A nanobody against a SpoVG family protein

Our starting design is a nanobody that meets its target, a SpoVG family protein from a Clostridia bacterium, mainly through CDR2, CDR3 and the framework next to CDR2.

The target sequence is: MQIEVIKLNKVDHQRIKGLATIKVENFGKIAGIRVIQGDNNLYCVPPNQSYKEDGLRRWMNIITFEQSLWRKIQEKILKRYKEIIGDERERAG

The starting nanobody is: EVQLQASGGGFVQPGGSLRLSCAASGYTSNIMLIGWFRQAPGKEREFVSAIVIYGGDATYYADSVKGRFTISRDNSKNTVYLQMNSLRAEDTATYYCAPGYNVLGYDDPEEYQYWGQGTQVTVSS

Structure prediction before any mutation:
Amino acid sequence: MQIEVIKLNKVDHQRIKGLATIKVENFGKIAGIRVIQGDNNLYCVPPNQSYKEDGLRRWMNIITFEQSLWRKIQEKILKRYKEIIGDERERAG
Amino acid sequence: EVQLQASGGGFVQPGGSLRLSCAASGYTSNIMLIGWFRQAPGKEREFVSAIVIYGGDATYYADSVKGRFTISRDNSKNTVYLQMNSLRAEDTATYYCAPGYNVLGYDDPEEYQYWGQGTQVTVSS
Repeated sequence: MQIEVIKLNKVDHQRIKGLATIKVENFGKIAGIRVIQGDNNLYCVPPNQSYKEDGLRRWMNIITFEQSLWRKIQEKILKRYKEIIGDERERAG
Repeated sequence: EVQLQASGGGFVQPGGSLRLSCAASGYTSNIMLIGWFRQAPGKEREFVSAIVIYGGDATYYADSVKGRFTISRDNSKNTVYLQMNSLRAEDTATYYCAPGYNVLGYDDPEEYQYWGQGTQVTVSS
């Protein structure tokens, strides 16, 4: 199964660093994957939405990937993000 | 649904160590992270640490515990650990673990639910 990062936009925020779209071979495109800064590392969150339950905001993932596929997707997105940051720093220079 | 059980508390002298466990029964598709919180008598529940469990195992720590506490996960079991080193009297509290659903609210107890019973940690000479 081939995974391609087809769009990755940087976001200027303390914790949210990017917004990615992937293409999954023989399936489609998935937008809304966020790049998040943890205390010591970057990771990704799948597309999600909020709703209210008993007056409280709750969250659910729109799609939940199997763990091995999700690790692969994150790895590709984070590699692309680091390349974009590296290229921009070289040009700014 | 998901059932989280915190355990491993006890009495320890200042400078000592304890390892807390948070065991989950079953897997649920919407849990993004497991958080540790603590509550001393007369105080509000306070964030301690969290681990993202949906790939990657990213971690978060309250400033008061950075460098002393380590959160980790046993990949072959549904268990999250909190290793507490260099314990101080102010670490005395009931410690709770709970599933969270919003990584941007990792330190907000309102973003967690299904609070189980806690485990008592007492640090005293």

All structures and outcomes here are model predictions, and experiments might show otherwise. Numbering runs sequentially along each chain, without an antibody scheme.

The binder's Val52, Ala58, Tyr60 and Val103 gather around the target's Tyr43, while its Tyr54 lies against the target's Pro46, Thr64 and Trp70. Each round changes the best design so far, the incumbent. Changed residues always belong to the binder, and the partners they touch to the target.

Round one is T59Y, in CDR2, where Thr59 makes a backbone-to-backbone hydrogen bond with Asp39. The prediction flags a possible affinity gain. Tyr59 keeps that bond, adds a backbone hydrogen bond to Asn40 and rests against it, probably giving this target loop a broader surface to settle on. T59Y is carried forward.

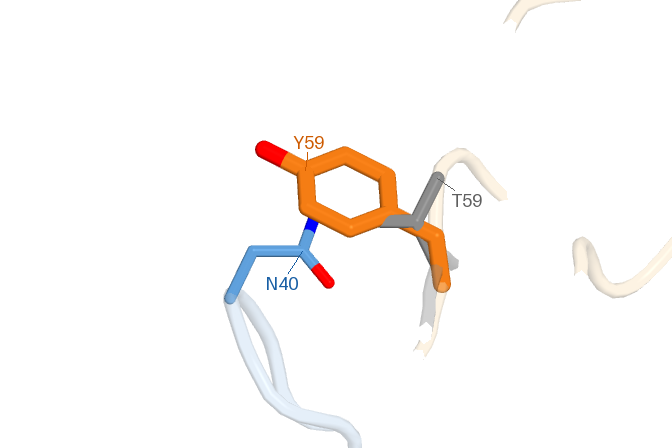
T59Y beside the target's Asn40, with the old side chain gray, the new one orange and target residues blue. Throughout, dashed lines are the polar contacts of just the one model drawn; the text counts only contacts that most of the models share.

Round two is I53S+E111I. Ile53 in CDR2 grazes Gln67, and Glu111 in CDR3 grazes Arg57 and Trp59. The variant shows far poorer predicted binding, with no reliable placement on the target. Such faint contacts don't explain the loss.

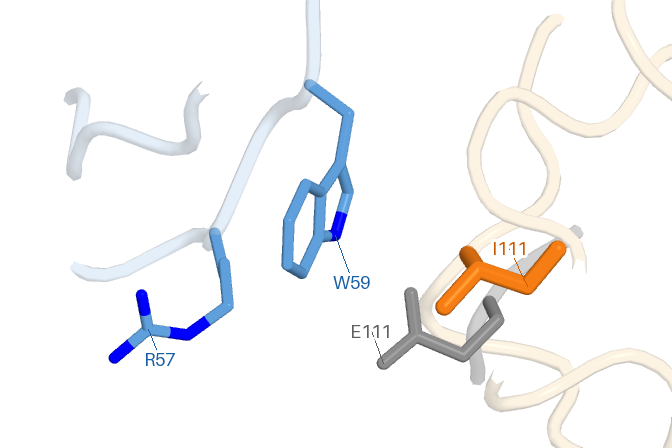
E111I with the target's Arg57 and Trp59.

Round three is G55V, at a CDR2 glycine just within reach of Gln67, Trp70 and Gln74. In the modelled complex, this change sharply reduces affinity. Valine touches Tyr43 and Trp70, but the binder's Tyr54 loses Thr64 and its hydrogen bond to the Phe65 backbone. The added bulk seems to displace a useful neighbor.

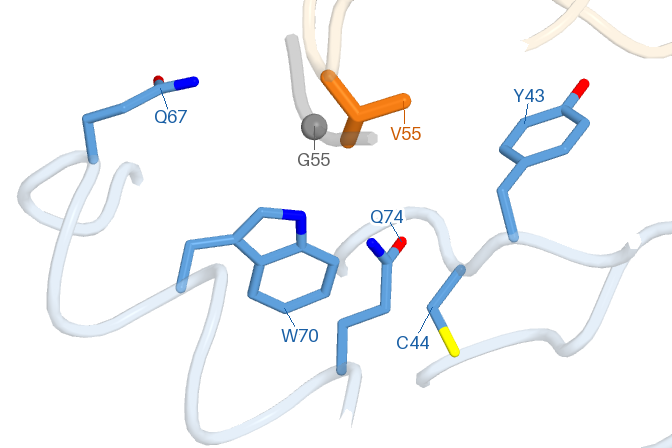
G55V with the target's Tyr43, Cys44, Gln67, Trp70 and Gln74.

In round four, consider V52L+Y106P. Val52 lies against Tyr43, and Tyr106 in CDR3 leans on Arg15 and hydrogen-bonds to it. The pair is predicted to worsen binding greatly, and the complex is left uncertain. Leucine may crowd Tyr43, or proline may distort CDR3.

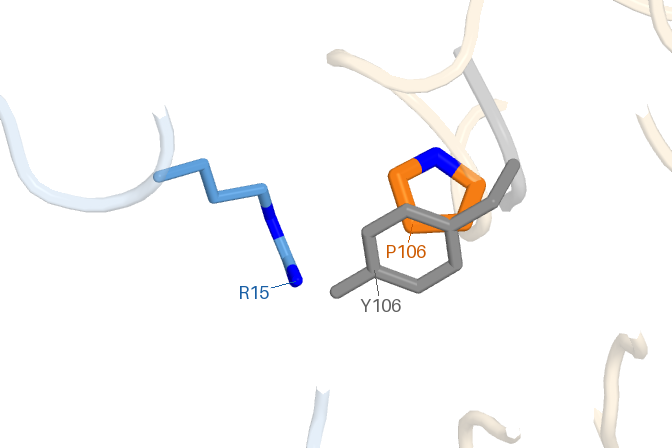
Y106P with the target's Arg15.

Round five is G55E+L104F, changing that same glycine and a CDR3 leucine that touches Ile16. According to the prediction, it binds far worse than the incumbent. No dependable arrangement emerges. Crowding at position 55 could be enough, so we cannot judge the phenylalanine.

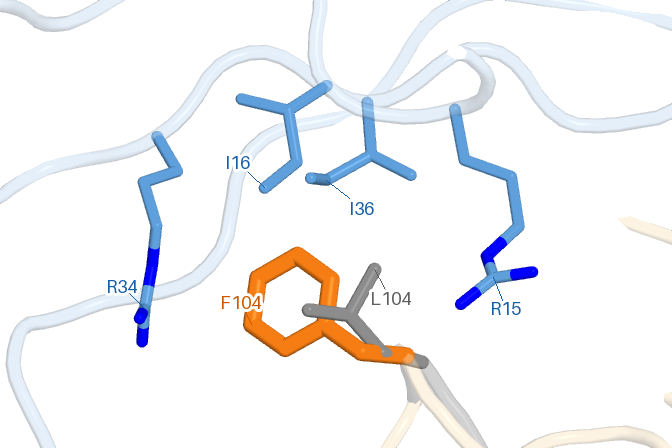
L104F with the target's Arg15, Ile16, Arg34 and Ile36.

Round six is I53S+Y54M. Ile53 skims Gln67, while Tyr54 contacts Pro46, Thr64, Gln67 and Trp70 and hydrogen-bonds to the Phe65 backbone. The prediction flags a large affinity loss, with no trustworthy placement. Methionine lacks tyrosine's ring and hydroxyl, though the serine may also contribute.

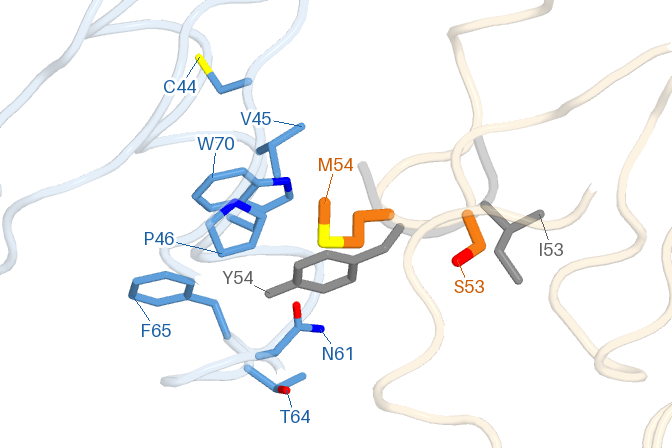
Y54M and I53S with the target's Cys44, Val45, Pro46, Asn61, Thr64, Phe65 and Trp70.

Round seven, Y106F, removes the hydroxyl from the tyrosine that touches and hydrogen-bonds to Arg15. The variant shows essentially unchanged predicted binding. The ring still meets Arg15, so the hydrogen bond appears dispensable. The incumbent keeps its tyrosine.

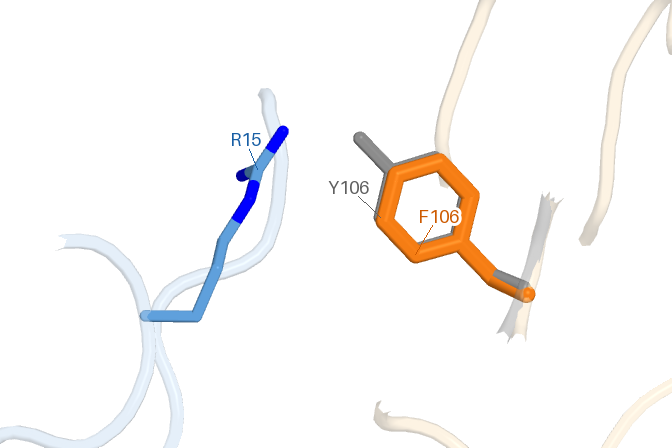
Y106F with the target's Arg15.

Round eight is G56N, at a CDR2 glycine that brushes Gln74. The change is computed to be strongly affinity-reducing. Asparagine only skirts Arg71 and Gln74, and the binder's Val103 loses touch with Ile36. Perhaps the loop needs a backbone shape that glycine adopts most easily.

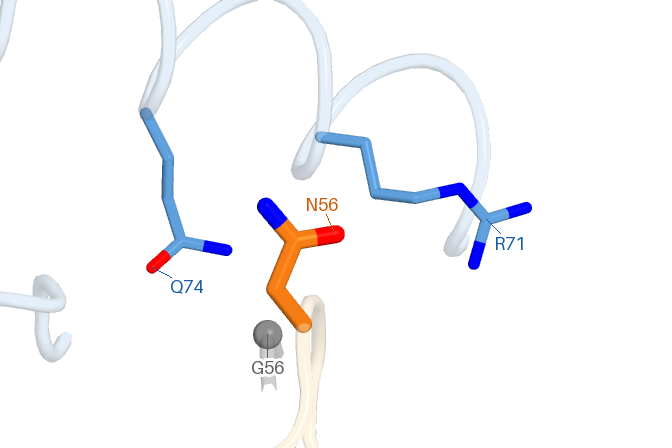
G56N with the target's Arg71 and Gln74.

For round nine, consider Y101K+V103P in CDR3. Tyr101 hardly reaches Trp59, and Val103 sits against Ile36, Tyr43 and Val45. Together the changes are expected to improve binding. Lys101 lies against Trp59, and Pro103 keeps Tyr43 and Val45. The binder's Leu104 now reaches Ile36, its Met32 meets Pro46, and its Gly55 backbone bonds to Gln74. Lysine suits an aromatic face and proline may steady the loop, but we cannot divide the credit. Both join T59Y in the incumbent.

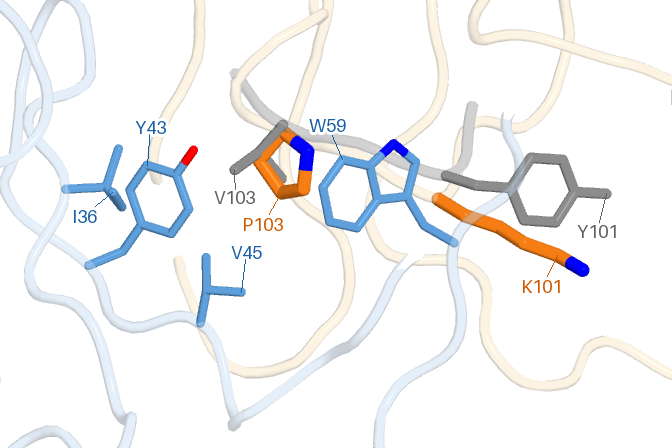
V103P and Y101K with the target's Ile36, Tyr43, Val45 and Trp59.

Round ten is G55I+Y59H. Gly55 now makes backbone hydrogen bonds to Gln67 and Gln74, and Tyr59 holds Asp39 and Asn40. The model has this variant binding far worse than the incumbent and cannot position it with confidence. Bulk at 55 is again a suspect, leaving histidine's effect unknown.

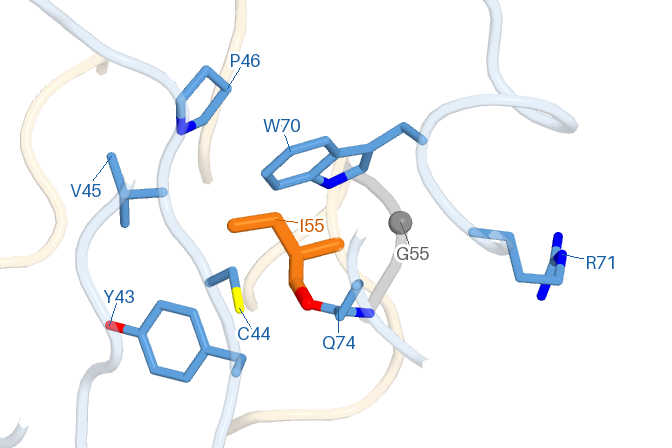
G55I with the target's Tyr43, Cys44, Val45, Pro46, Trp70, Arg71 and Gln74.

Round eleven is I53T, at the isoleucine that grazes Gln67. The prediction flags little or no effect on affinity. Thr53 gains a backbone hydrogen bond to Gln67, and its branched shape may stand in for isoleucine's. Ile53 stays.

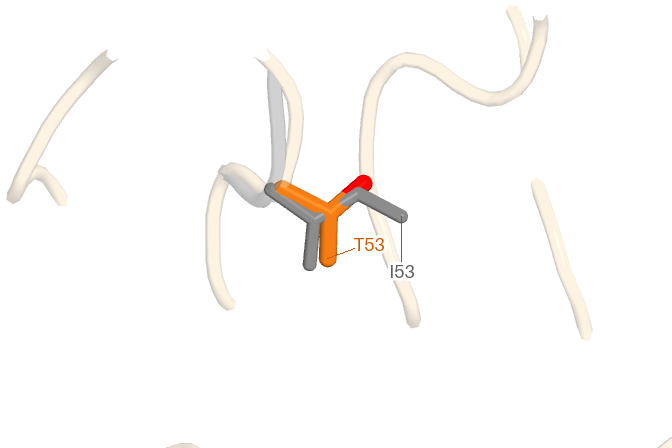
I53T, with no target residue near enough to draw.

Round twelve is G56T, at the glycine beside Gln74. The variant shows much poorer predicted binding. Threonine hydrogen-bonds to Gln74, but backbone bonds from the binder's Tyr54 to Trp70 and from its Gly55 to Gln74 disappear. As with asparagine, replacing this glycine seems to disturb the fit elsewhere.

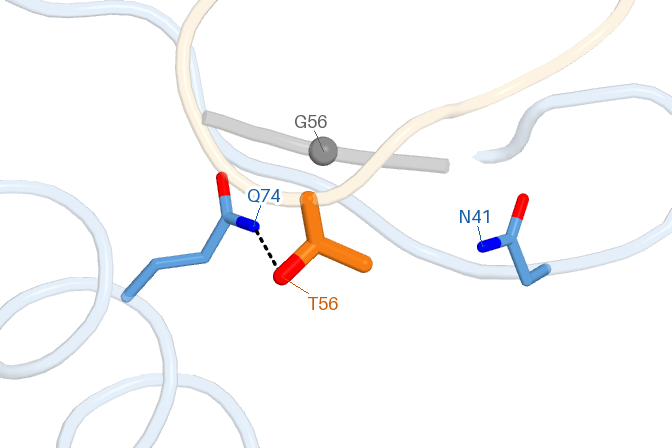
G56T with the target's Asn41 and Gln74.

Round thirteen is M32F+Y59T. Met32 in CDR1 touches Val45 and Pro46, and Tyr59 rests on Asn40. In the modelled complex, the pair reduces affinity. Phe32 keeps methionine's partners, and Thr59 hydrogen-bonds to Asn40, but the binder's Asp57 loses its backbone bond there and Lys101 leaves Trp59. Undoing round one may account for the decline.

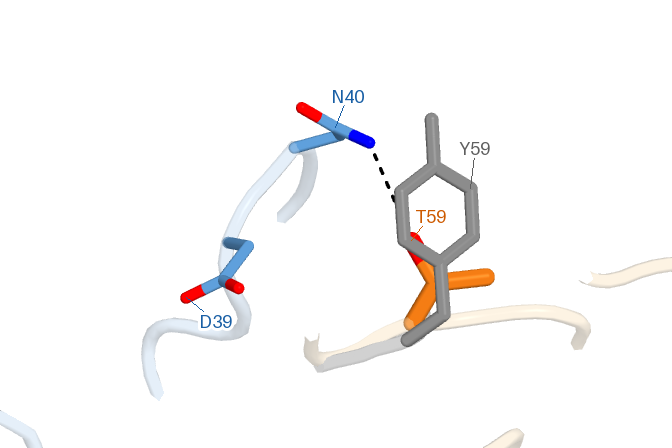
Y59T with the target's Asp39 and Asn40.

In round fourteen, consider Y59F+P103Y, replacing the tyrosine on Asn40 and the proline against Tyr43 and Val45. Predicted binding worsens greatly, and no convincing complex forms. A large ring may not fit at 103, though the hydroxyl lost at 59 could matter too.

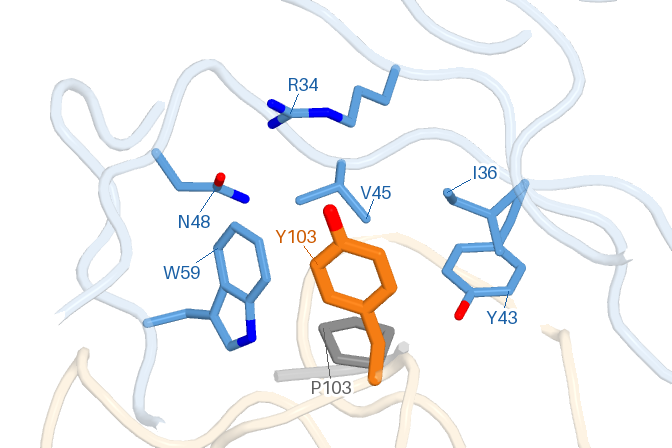
P103Y with the target's Arg34, Ile36, Tyr43, Val45, Asn48 and Trp59.

Round fifteen is Y54R+G55K, changing the tyrosine between Pro46 and Trp70 and the glycine bonded to Gln67 and Gln74. According to the prediction, it binds far worse than the incumbent. Its placement is unresolved, and long, positive side chains plausibly suit neither snug position.

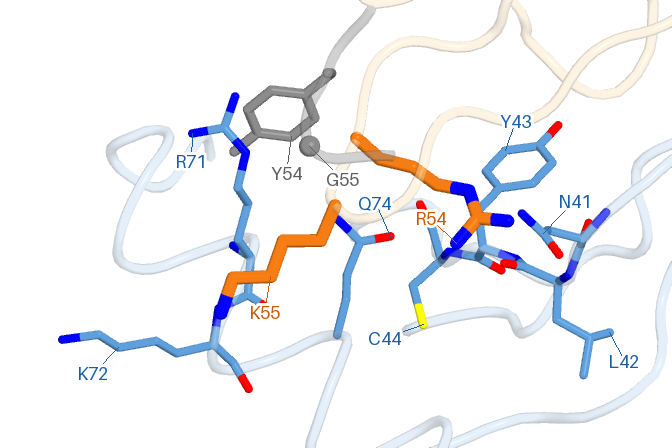
Y54R and G55K laid onto the earlier design's pose, with the target's Asn41, Leu42, Tyr43, Cys44, Arg71, Lys72 and Gln74.

Round sixteen is I53A+Y59T, at the residues that skim Gln67 and rest on Asn40. The prediction flags a large affinity loss. Ala53 still skims Gln67 and Thr59 bonds to Asn40, but the binder's Asp57 loses Asn40 and its Leu104 loses Ile36. The drop exceeds round thirteen's, hinting that a small residue at 53 supports CDR2 poorly.

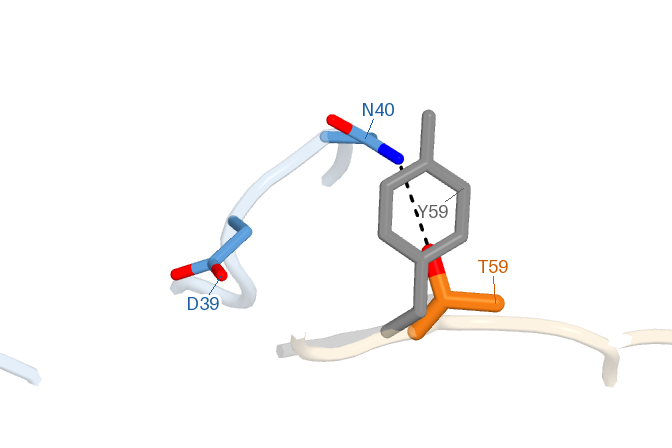
Y59T beside the target's Asp39 and Asn40.

Round seventeen is L104I, at the leucine touching Ile16 and Ile36. The variant shows about the same predicted binding. Isoleucine keeps both partners and adds contact and a backbone bond with Arg15. That arginine gains a salt bridge with the binder's Asp107 but loses its Tyr60 contact and Tyr106 bond, apparently an even trade. Leu104 stays.

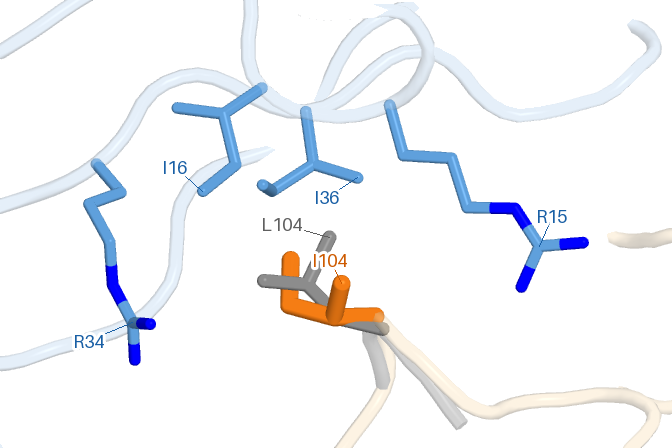
L104I with the target's Arg15, Ile16, Arg34 and Ile36.

Round eighteen, L104T, puts a smaller, polar residue by those same isoleucines. The change is computed to be affinity-neutral. Threonine gives up both hydrophobic contacts, while the same exchange occurs around Arg15. This edge of the site seems adaptable, and the incumbent stands.

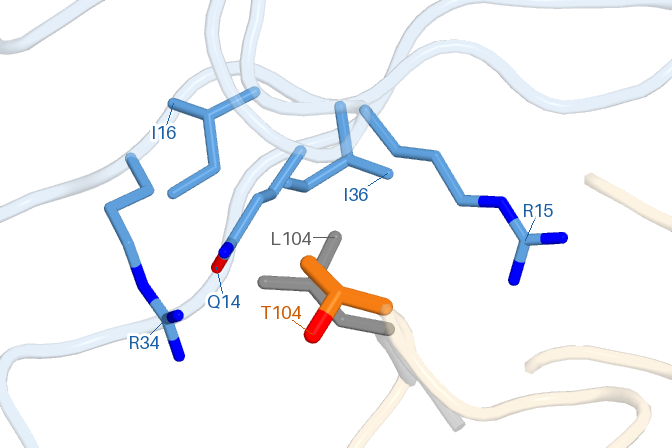
L104T with the target's Gln14, Arg15, Ile16, Arg34 and Ile36.

For round nineteen, consider M32Q+Y59T, replacing the methionine on Val45 and Pro46 and the tyrosine on Asn40. The pair is predicted to worsen binding. Gln32 trades its hydrophobic partners for a hydrogen bond to Asn61, and Thr59 bonds to Asp39, Asn40 and Asn41. However, the binder's Gly55 and Asp57 lose their backbone bonds to the target. The new polar contacts apparently fail to compensate.

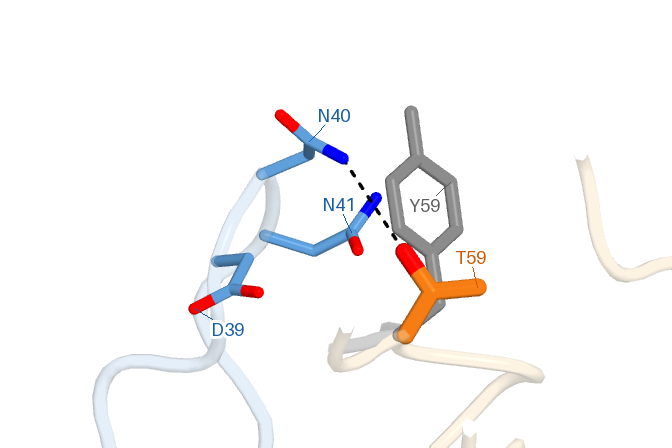
Y59T with the target's Asp39, Asn40 and Asn41.

The best design overall is the one from round nine, T59Y+Y101K+V103P. It is predicted to bind far better than the start, with moderate confidence in its interface.

Its sequence is: EVQLQASGGGFVQPGGSLRLSCAASGYTSNIMLIGWFRQAPGKEREFVSAIVIYGGDAYYYADSVKGRFTISRDNSKNTVYLQMNSLRAEDTATYYCAPGKNPLGYDDPEEYQYWGQGTQVTVSS

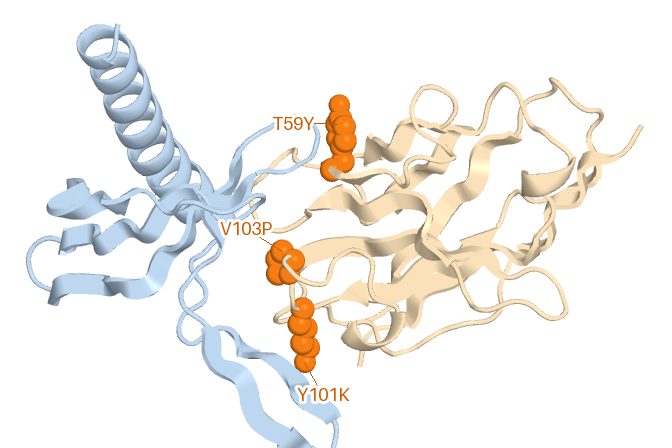
The whole final complex, with the target pale blue, the binder pale orange and side chains that differ from the start as orange spheres.

So what does this target want? The predictions favor a CDR2 that fits closely, with tyrosine at binder position 54 against the target's Pro46 and Trp70, glycines at 55 and 56, and tyrosine at 59 on the target's Asn40. Position 53 accepts isoleucine or threonine. The binder's Val52, Ala58 and Tyr60 cover the target's Tyr43, and its Met32 covers Val45 and Pro46, though none was tested alone.

In CDR3, the predictions favor Lys101 and Pro103 together, meeting the target's Trp59, Tyr43 and Val45. The edge near the target's Arg15 is more forgiving, taking leucine, isoleucine or threonine at 104 and tyrosine or phenylalanine at 106.

Above all, they argue against adding side chains at 55 or 56, even for a new hydrogen bond, and against returning to threonine at 59. On the weaker evidence of paired changes, they also discourage replacing Tyr54, shrinking 53 to serine or alanine, and putting a large ring at 103.